Side-chain changes in an antibody Fv directed at WbnH

An asparagine on a short loop between a helix and a strand lay at the centre of the binding site, where both antibody chains met it. It belonged to the target, the O-antigen biosynthesis acetyltransferase WbnH of Gammaproteobacteria. All structures and binding changes described here were predicted by computation rather than measured.

Target sequence: MNKIEINPSLIKELLEKVDNEFQPRLSSKVNLTEYACKLNDKAVLFVELDKEILIGLCAVYMSDRIQLQAYLSMLAVDPEYRGKGFAKKLILDMESTVRDNGFKTIRLEVYKTNEGALSMYLKLNYIIIDSTENSIFLQKEF

Starting Fv: VH: QITLKESGPTLVKPTQTLTLTCTFSGFSEDPARITISWIRQPPGKALEWLASIYTNNFAYYNPSLKSRLTVTKDTSKNQVVLTMTNMDPVDTATYYCARLYPNSFDYWGQGTLVTVSS VL: DIQMTQSPSSLSTSVGDRVTITCRASQDSGGDVAWYQQKPGKAPKLLIYDTDKLQSGVASRFSGSGSGTDFTFTISSLQPEDVATYFCQQNDVIIATFGQGTKLEIK

Backbone model:
């Protein structure tokens, strides 16, 4: 598996653009600089670039070799580049890589208030497997 | 063998509350992860989705009927209960429970006809 | 909310004929469509899921296609046991919406 690395500052800049869309805000829960570095160091990244601008990011952890379960940590698309299919493309590319590396499932968390993301994952045949007060957990099985 | 079965009254008077139970069995998955939906069909008419219930009694409801509907799940009994308040003759229909997986209904109960009449 | 409009509302044709039923969504949600068969007094039976995928145990004469707002269900060669009402379904997020149905009969 070939890991893609990118300048963490580009990841941070994208996360800052989408920060207000999280409830609570992502920056209220994590330091965005540290989080961007962690994604770059620990996750497998899928990116969309417009020249030198990071406009789309999908980050998945593929370290659970016991359950063979991948965890999608982050999906973000620059607000000015939405509606062009980038989120779907990033997810499909990530799914192909996860499947090709022998993983059985992908799991993720979506805030209940994020109906757009929920709708997208459901259309991609993710299933709801759990819920909390504020979140829905989704899974796809290969 | 996977089965779903609806049970409850077949005759209800206007303004009364309908309570229906769906008992499901035979799925290899954890009962908590089995998503059950309620769908009704008036005689000769289209199917209408009422509600879907997931884990932890997390449920979604048809917006046009939400104020009248409650769905609960008891995983220890493999049962899902639909409650619909203030029944009216227009609510006369066959009521089905079905498994949603992932975006379509692959297993259905036989349905139970509920008549709302004085 | 998405509305699903089926065409035709009823159809009478002969054994061996090709049958085509269409379903139109009121808006493009990007979602897939499922197709069901329902015989009188019986529960619906899933035939096609994800627009074009055949459910396990379903005869290969049934197929589906389409995208966007326009979806098609086809029976390649009508058999006597295919007399039923057929309907489509699509989800808008979690809200499931069904077409009004197409009653299929044999002449």
């Amino acid at each position: 598996m070939n890991k893609i690395e990118i300048n963490p500052s580009l990841i941070k800049e994208l996360l800052e653009k989408v920060d207000n869309e999280f409830q609570p805000r992502l920056s209220s829960k994590v330091n965005l600089t540290e989080y961007a570095c962690k994604l770059n160091d620990k996750a497998v990244l899928f990116v969309e670039l417009d020249k030198e601008i990071l406009i789309g990011l999908c980050a998945v952890y593929m370290s659970d070799r016991i359950q063979l379960q991948a965890y999608l940590s982050m999906l973000a698309v620059d607000p000015e580049y939405r509606g062009k299919g980038f989120a779907k493309k990033l997810i499909l590319d990530m799914e192909s890589t996860v499947r090709d590396n022998g993983f059985k499932t992908i799991r993720l968390e979506v805030y209940k208030t994020n109906e757009g993301a929920l709708s997208m994952y459901l259309k991609l045949n993710y299933i709801i497997i759990d819920s909390t007060e504020n979140s829905i957990f989704l899974q796809k099985e290969f | 063998q996977i089965t779903l079965k609806e049970s409850g009254p077949t005759l209800v008077k206007p303004t009364q509350t309908l309570t229906l139970t769906c008992t499901f069995s035979g799925f290899s998955e954890d009962p908590a992860r089995i998503t059950i939906s309620w769908i009704r069909q008036p005689p000769g008419k289209a199917l209408e989705w009422l509600a879907s219930i997931y884990t932890n009694n997390f449920a979604y409801y048809n917006p046009s009927l939400k104020s009248r509907l409650t769905v609960t799940k008891d995983t220890s009994k493999n049962q899902v209960v639909l409650t619909m308040t203030n029944m009216d003759p227009v609510d006369t229909a066959t009521y089905y429970c079905a498994r949603l997986y992932p975006n379509s209904f692959d297993y259905w109960g036989q349905g139970t006809l509920v008549t709302v009449s004085s | 909310d998405i509305q699903m409009t089926q065409s035709p509302s009823s159809l009478s044709t002969s054994v061996g004929d090709r049958v085509t039923i269409t379903c139109r969504a009121s808006q493009d949600s990007g979602g897939d469509v499922a197709w069901y068969q329902q015989k009188p007094g019986k529960a619906p039976k899933l035939l096609i899921y994800d627009t074009d995928k055949l459910q396990s145990g379903v005869a290969s004469r049934f197929s589906g296609s389409g995208s966007g707002t326009d979806f098609t269900f086809t029976i390649s060669s009508l058999q006597p046991e295919d007399v039923a009402t057929y309907f489509c379904q699509q989800n808008d997020v979690i809200i499931a919406t069904f077409g009004q149905g197409t009653k299929l009969e044999i002449k």

Residues are numbered sequentially along each chain, not by an antibody convention. In the starting model, that asparagine, target N125, formed hydrogen bonds with heavy-chain N103 and light-chain D50 and lay against heavy-chain P102. To one side, the light chain faced the target helix bearing L118, S119, L122 and K123. To the other, the heavy chain covered the target strand from I127 to S131. Each trial was made on, and compared with, the current lead, which at first was the starting Fv.

1. Light-chain S29→E, G31→L and I94→Y together were predicted to weaken binding greatly. In CDR-L1, the backbone of S29 had hydrogen-bonded to target K123, which G31 only grazed, while I94 in CDR-L3 had rested on target L122. The variant could not be placed reliably on the target, so its contacts were unknown. Three larger side chains may have crowded the helix, but no single change could be blamed, and none was kept.

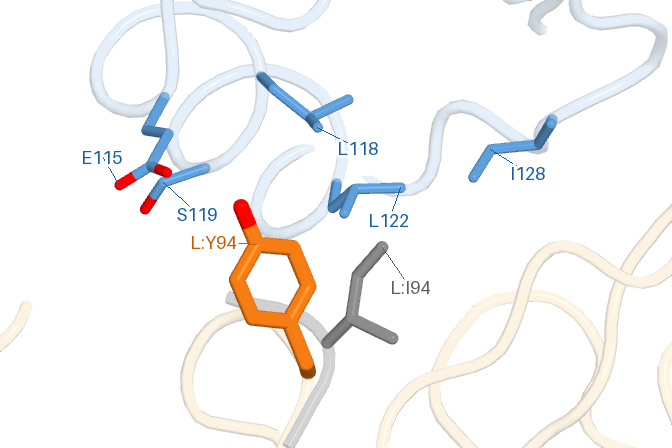
Light-chain I94→Y is shown near target E115, L118, S119, L122 and I128, with the old side chain gray, the new one orange and the target residues blue. Throughout, dashed lines are the polar contacts of just the one model drawn; a bond that most other predictions lack is treated as absent in the text.

2. Heavy-chain P102→G likely disfavored complex formation, and by a wide margin. This CDR-H3 proline had lain against target N125, and without it no dependable binding mode emerged. Proline restricts the backbone, whereas glycine frees it and offers no side chain. The change may therefore have cost both a contact surface and the loop shape that presented heavy-chain N103. Proline stayed.

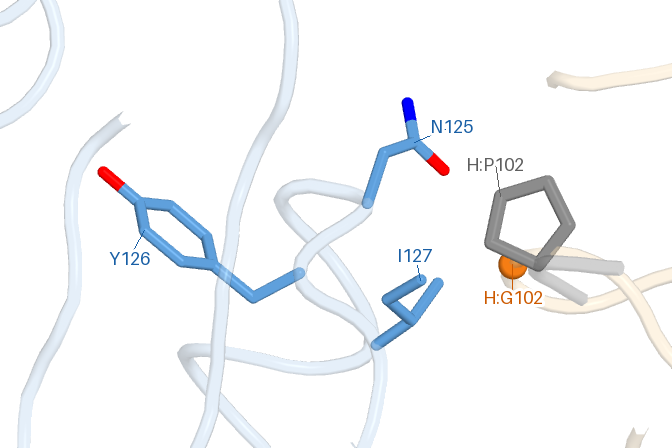
Heavy-chain P102→G is shown beside target N125, Y126 and I127.

3. The heavy-chain Y54→Q variant was dropped, being predicted to bind the target far worse. In CDR-H2, the tyrosine had packed against target I128, a hydrophobic residue on the strand. The glutamine variant yielded no trustworthy complex. A flexible, polar amide was probably a poor substitute for a broad ring against isoleucine.

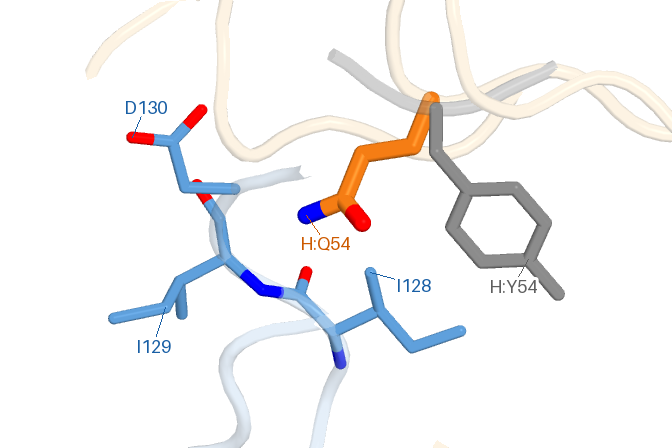
Heavy-chain Y54→Q is overlaid on the earlier design's pose, with target I128, I129 and D130.

4. With heavy-chain N56→G, affinity for the target was expected to fall sharply. This CDR-H2 asparagine had made hydrogen bonds to target D130 and to the backbone of target S131. The variant's position on the target was uncertain, so the loss of those bonds could not be separated from another plausible cause, a loop loosened by glycine. The current lead was unchanged.

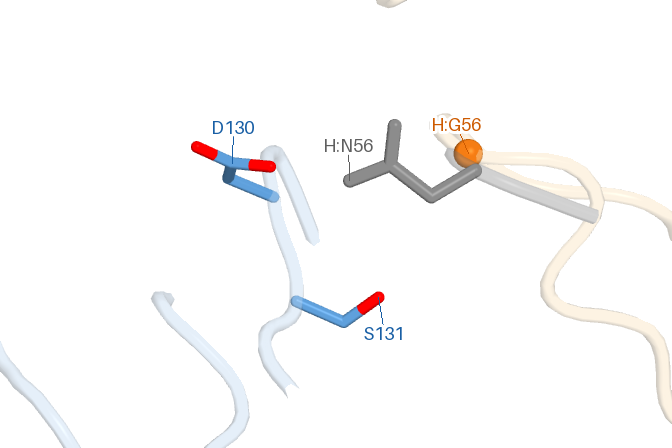
Heavy-chain N56→G is shown with target D130 and S131.

5. Heavy-chain Y54→L greatly weakened predicted binding. The ring that had covered target I128 was again removed, and again no reliable complex resulted. Since leucine is nonpolar, hydrophobicity alone appeared insufficient. Together with the glutamine result, this suggested that the position needed the size or flat shape of tyrosine, though a role for its hydroxyl remained possible. Tyrosine was retained.

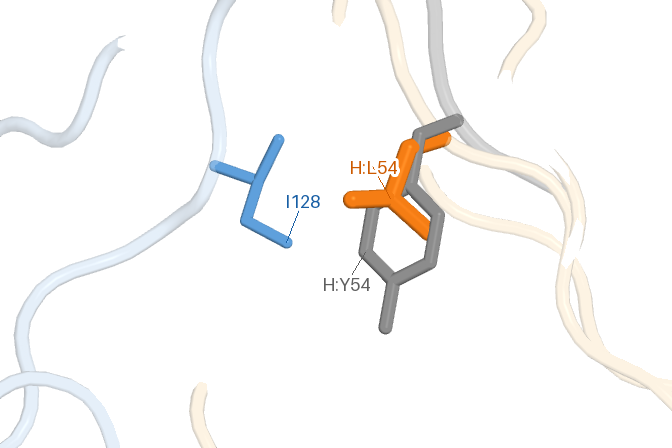
Heavy-chain Y54→L is overlaid on the earlier design's pose, next to target I128.

6. Light-chain I94→F likely favored complex formation. Isoleucine had reached only target L122, whereas phenylalanine touched L118 and L122 on the helix and I128 on the strand. The ring seemed to span a hydrophobic patch formed by the two, outweighing a lost contact between heavy-chain F58 and target S131. Tyrosine at this position in trial 1 may have suffered from its polar hydroxyl or from the accompanying changes. The phenylalanine variant became the current lead.

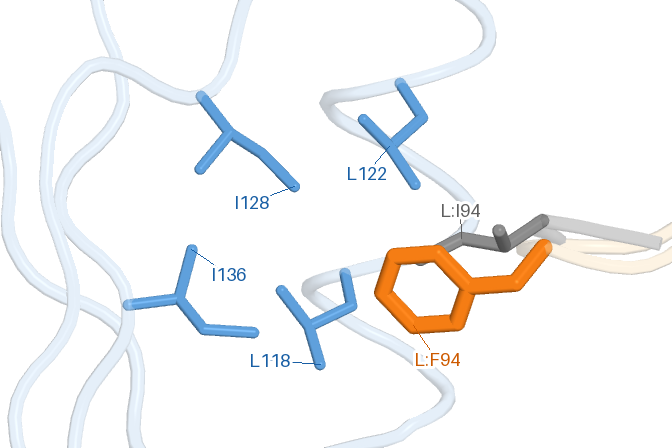
Light-chain I94→F is shown among target L118, L122, I128 and I136.

7. The light-chain S29→W variant was set aside, as it was modelled to bind the target worse. Tryptophan kept the backbone hydrogen bond to target K123 and added no contact, so the contacts did not explain the decline. A bulky ring with no partner on the target may simply have been awkward for CDR-L1 to accommodate.

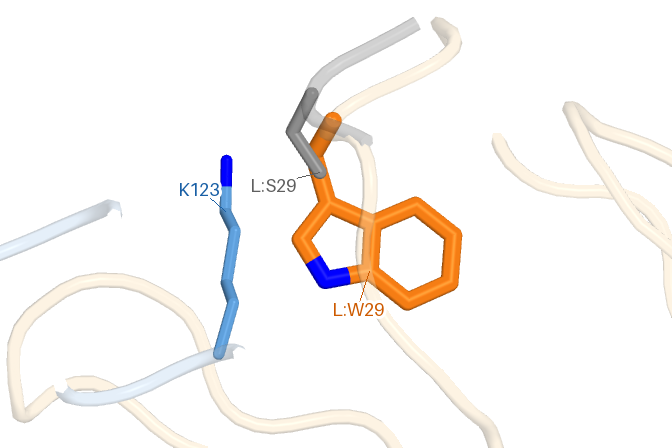
Light-chain S29→W is shown with target K123.

8. After heavy-chain T55→V, predicted affinity for the target increased. In the current lead, this CDR-H2 threonine had leaned only on target D130. Valine lay against both I129 and D130, and its backbone formed a hydrogen bond to target S131. The two side chains are nearly alike in shape, but valine has a methyl in place of the hydroxyl, which probably suited the target's isoleucine better. The change was carried forward.

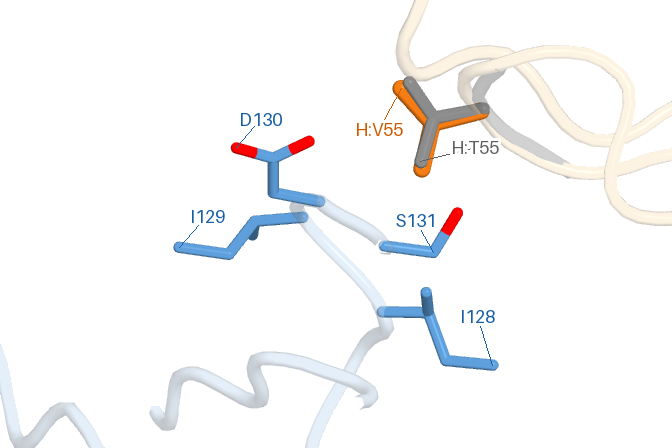
Heavy-chain T55→V is shown along target I128, I129, D130 and S131.

9. Heavy-chain Y101→F had no appreciable effect on computed binding. Either ring at this CDR-H3 position rested on target I127. The ring thus appeared to supply the contact, with the hydroxyl contributing little. With no advantage to the change, the current lead kept its tyrosine.

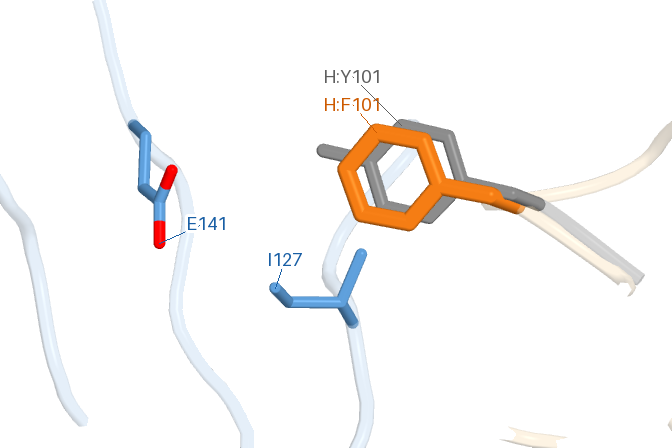
Heavy-chain Y101→F is shown near target I127 and E141.

10. Light-chain S29→G likely left complex formation about as it was. The hydrogen bond to target K123 survived, as it came from the backbone and needed no side chain. The serine side chain therefore seemed dispensable, but removing it brought no gain, and the change was not adopted.

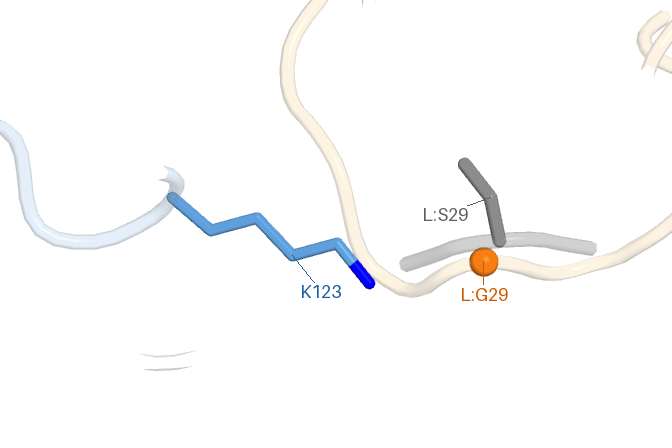
Light-chain S29→G is shown beside target K123.

11. The variant combining heavy-chain Y101→N and N103→D with light-chain G31→L was dropped, with far worse predicted binding. Heavy-chain Y101 had covered target I127, heavy-chain N103 had hydrogen-bonded to target N125 and the backbone of target L122, and light-chain G31 had just brushed target K123. No credible arrangement of the new complex was found. Each change offered a possible cause: asparagine lacks a ring, the aspartate side chain cannot normally donate a hydrogen bond to a backbone carbonyl, and leucine needs much more room than glycine. That leucine had also appeared in trial 1, but never alone, so its share was unknown.

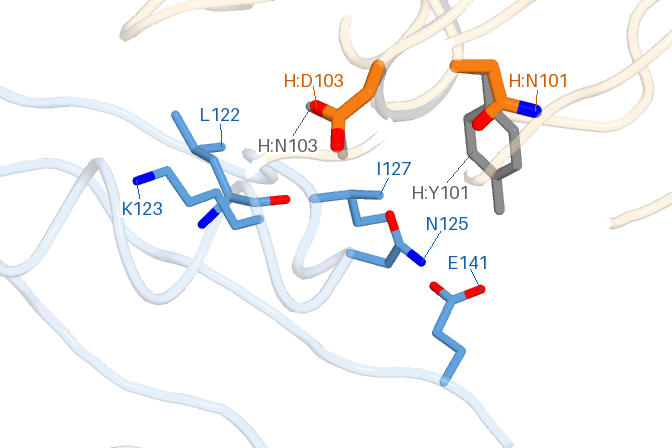
Heavy-chain N103→D and Y101→N are overlaid on the earlier design's pose, with target L122, K123, N125, I127 and E141.

12. With heavy-chain V55→Y, affinity for the target was predicted to decrease steeply. Tyrosine still touched target I129 and D130, and heavy-chain F58 gained a contact with target I128, but the backbone hydrogen bond to target S131 disappeared. That loss alone need not explain so large a drop. The big ring may have disturbed the seating of CDR-H2 where compact, branched side chains had fitted. Valine remained.

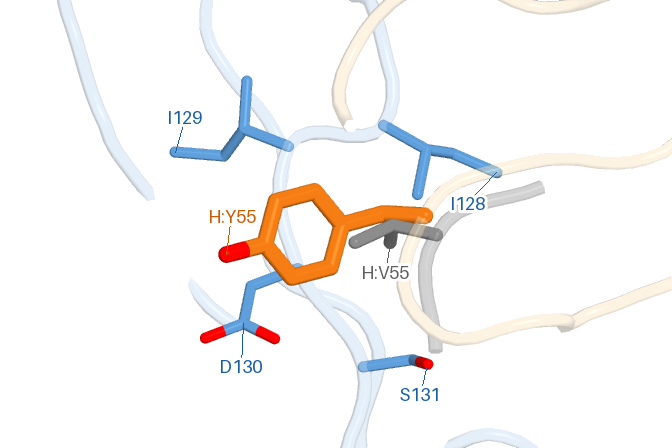
Heavy-chain V55→Y is shown with target I128, I129, D130 and S131.

13. Light-chain V93→G improved predicted binding. This CDR-L3 valine had lain against target S119, and glycine made a backbone hydrogen bond to that serine instead. Next door, light-chain D92 gained a salt bridge with target K123, although heavy-chain V55 lost its backbone bond to target S131. Removing the side chain may have let the loop settle against the helix in a way that paired the opposite charges. This variant became the current lead.

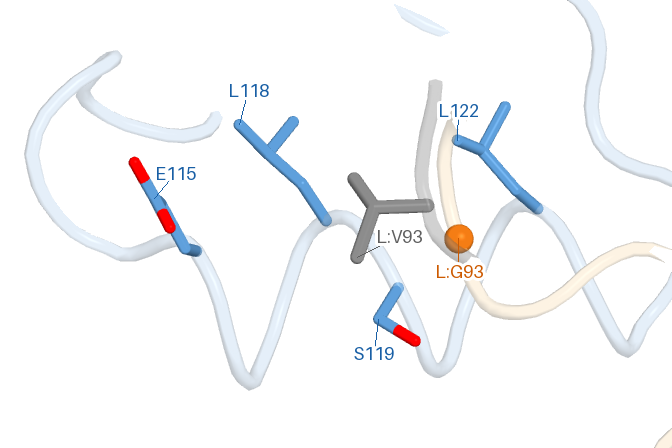
Light-chain V93→G is shown near target E115, L118, S119 and L122.

14. Light-chain G31→A likely made little difference to complex formation. The added methyl turned a glancing approach to target K123 into a packing contact. There was evidently room for it, but so small a contact with a flexible lysine was probably worth little. Glycine was kept.

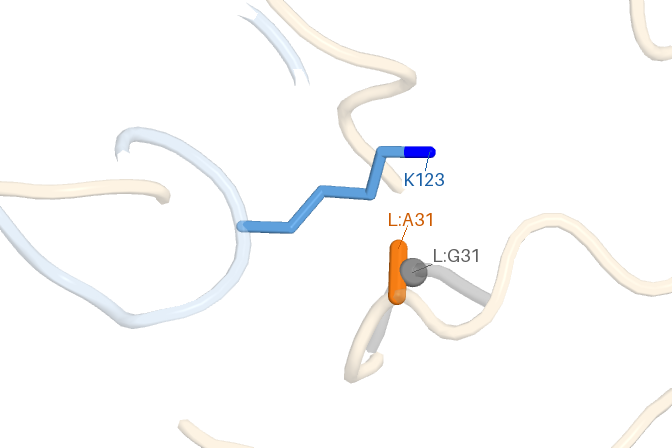
Light-chain G31→A is shown next to target K123.

15. The variant combining heavy-chain N56→I with light-chain S29→D and D32→P was kept, being predicted to bind the target better. Heavy-chain I56 gave up the hydrogen bonds to target D130 and S131 and made no persistent contact. Light-chain D29 retained the backbone bond to target K123, while light-chain P32 skimmed target K123 and N125, where aspartate had made no stable contact. Elsewhere, heavy-chain Y60 gained a hydrogen bond to target E115. Heavy-chain F58 parted from target K112, light-chain G93 from target S119, and light-chain F94 from target I128. These exchanges did not clearly explain the gain, and no one change could take the credit. Proline may have stiffened CDR-L1, and the new aspartate may have suited the nearby lysine. The hydrogen bonds of heavy-chain N56 were dispensable in this setting, suggesting that glycine's flexibility had contributed to the loss in trial 4.

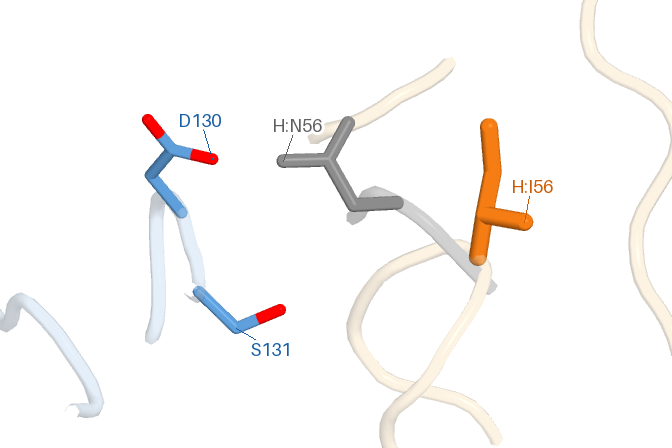
Heavy-chain N56→I is shown beside target D130 and S131.

The variant from trial 15 was the best overall, with a confidently modelled interface and far better predicted binding than the starting Fv. It carried heavy-chain T55→V and N56→I, and light-chain S29→D, D32→P, V93→G and I94→F.

Final Fv: VH: QITLKESGPTLVKPTQTLTLTCTFSGFSEDPARITISWIRQPPGKALEWLASIYVINFAYYNPSLKSRLTVTKDTSKNQVVLTMTNMDPVDTATYYCARLYPNSFDYWGQGTLVTVSS VL: DIQMTQSPSSLSTSVGDRVTITCRASQDDGGPVAWYQQKPGKAPKLLIYDTDKLQSGVASRFSGSGSGTDFTFTISSLQPEDVATYFCQQNDGFIATFGQGTKLEIK

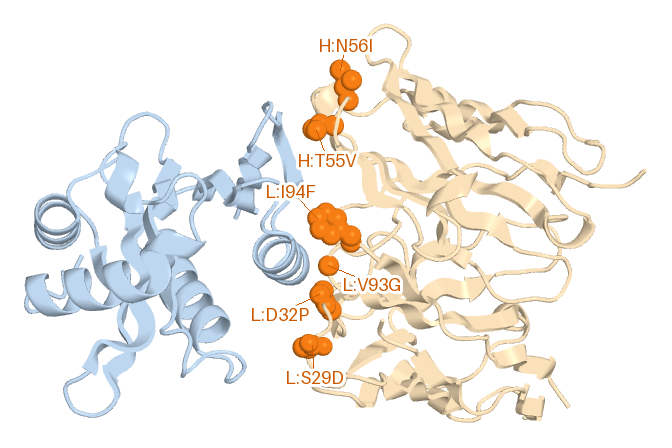
The whole final complex is shown with the target pale blue, the binder pale orange and the side chains that differ from the start as orange spheres.

The predictions favored a binder that covered the target's hydrophobic residues with rings: light-chain F94 on target L118 and L122, heavy-chain Y54 on target I128, and tyrosine or phenylalanine at heavy-chain 101 on target I127. Heavy-chain F58, never varied, added cover over target I128 and I136. Beside the strand, heavy-chain 55 did best with compact, nonpolar valine. Beside the helix, light-chain 93 did better as glycine, which came with the salt bridge from light-chain D92 to target K123. Around target N125, the best design retained heavy-chain P102 and the hydrogen-bond partners heavy-chain N103 and light-chain D50, though only the proline was tested alone.

The predictions disfavored glutamine or leucine in place of heavy-chain Y54, large rings at heavy-chain 55 or light-chain 29, and glycine at heavy-chain 56 or 102. Leucine at light-chain 31 was suspect only from combined changes. Overall, they favored firm heavy-chain loops, polar partners for the central asparagine, and aromatic bulk where the target offered hydrophobic surface and room to receive it.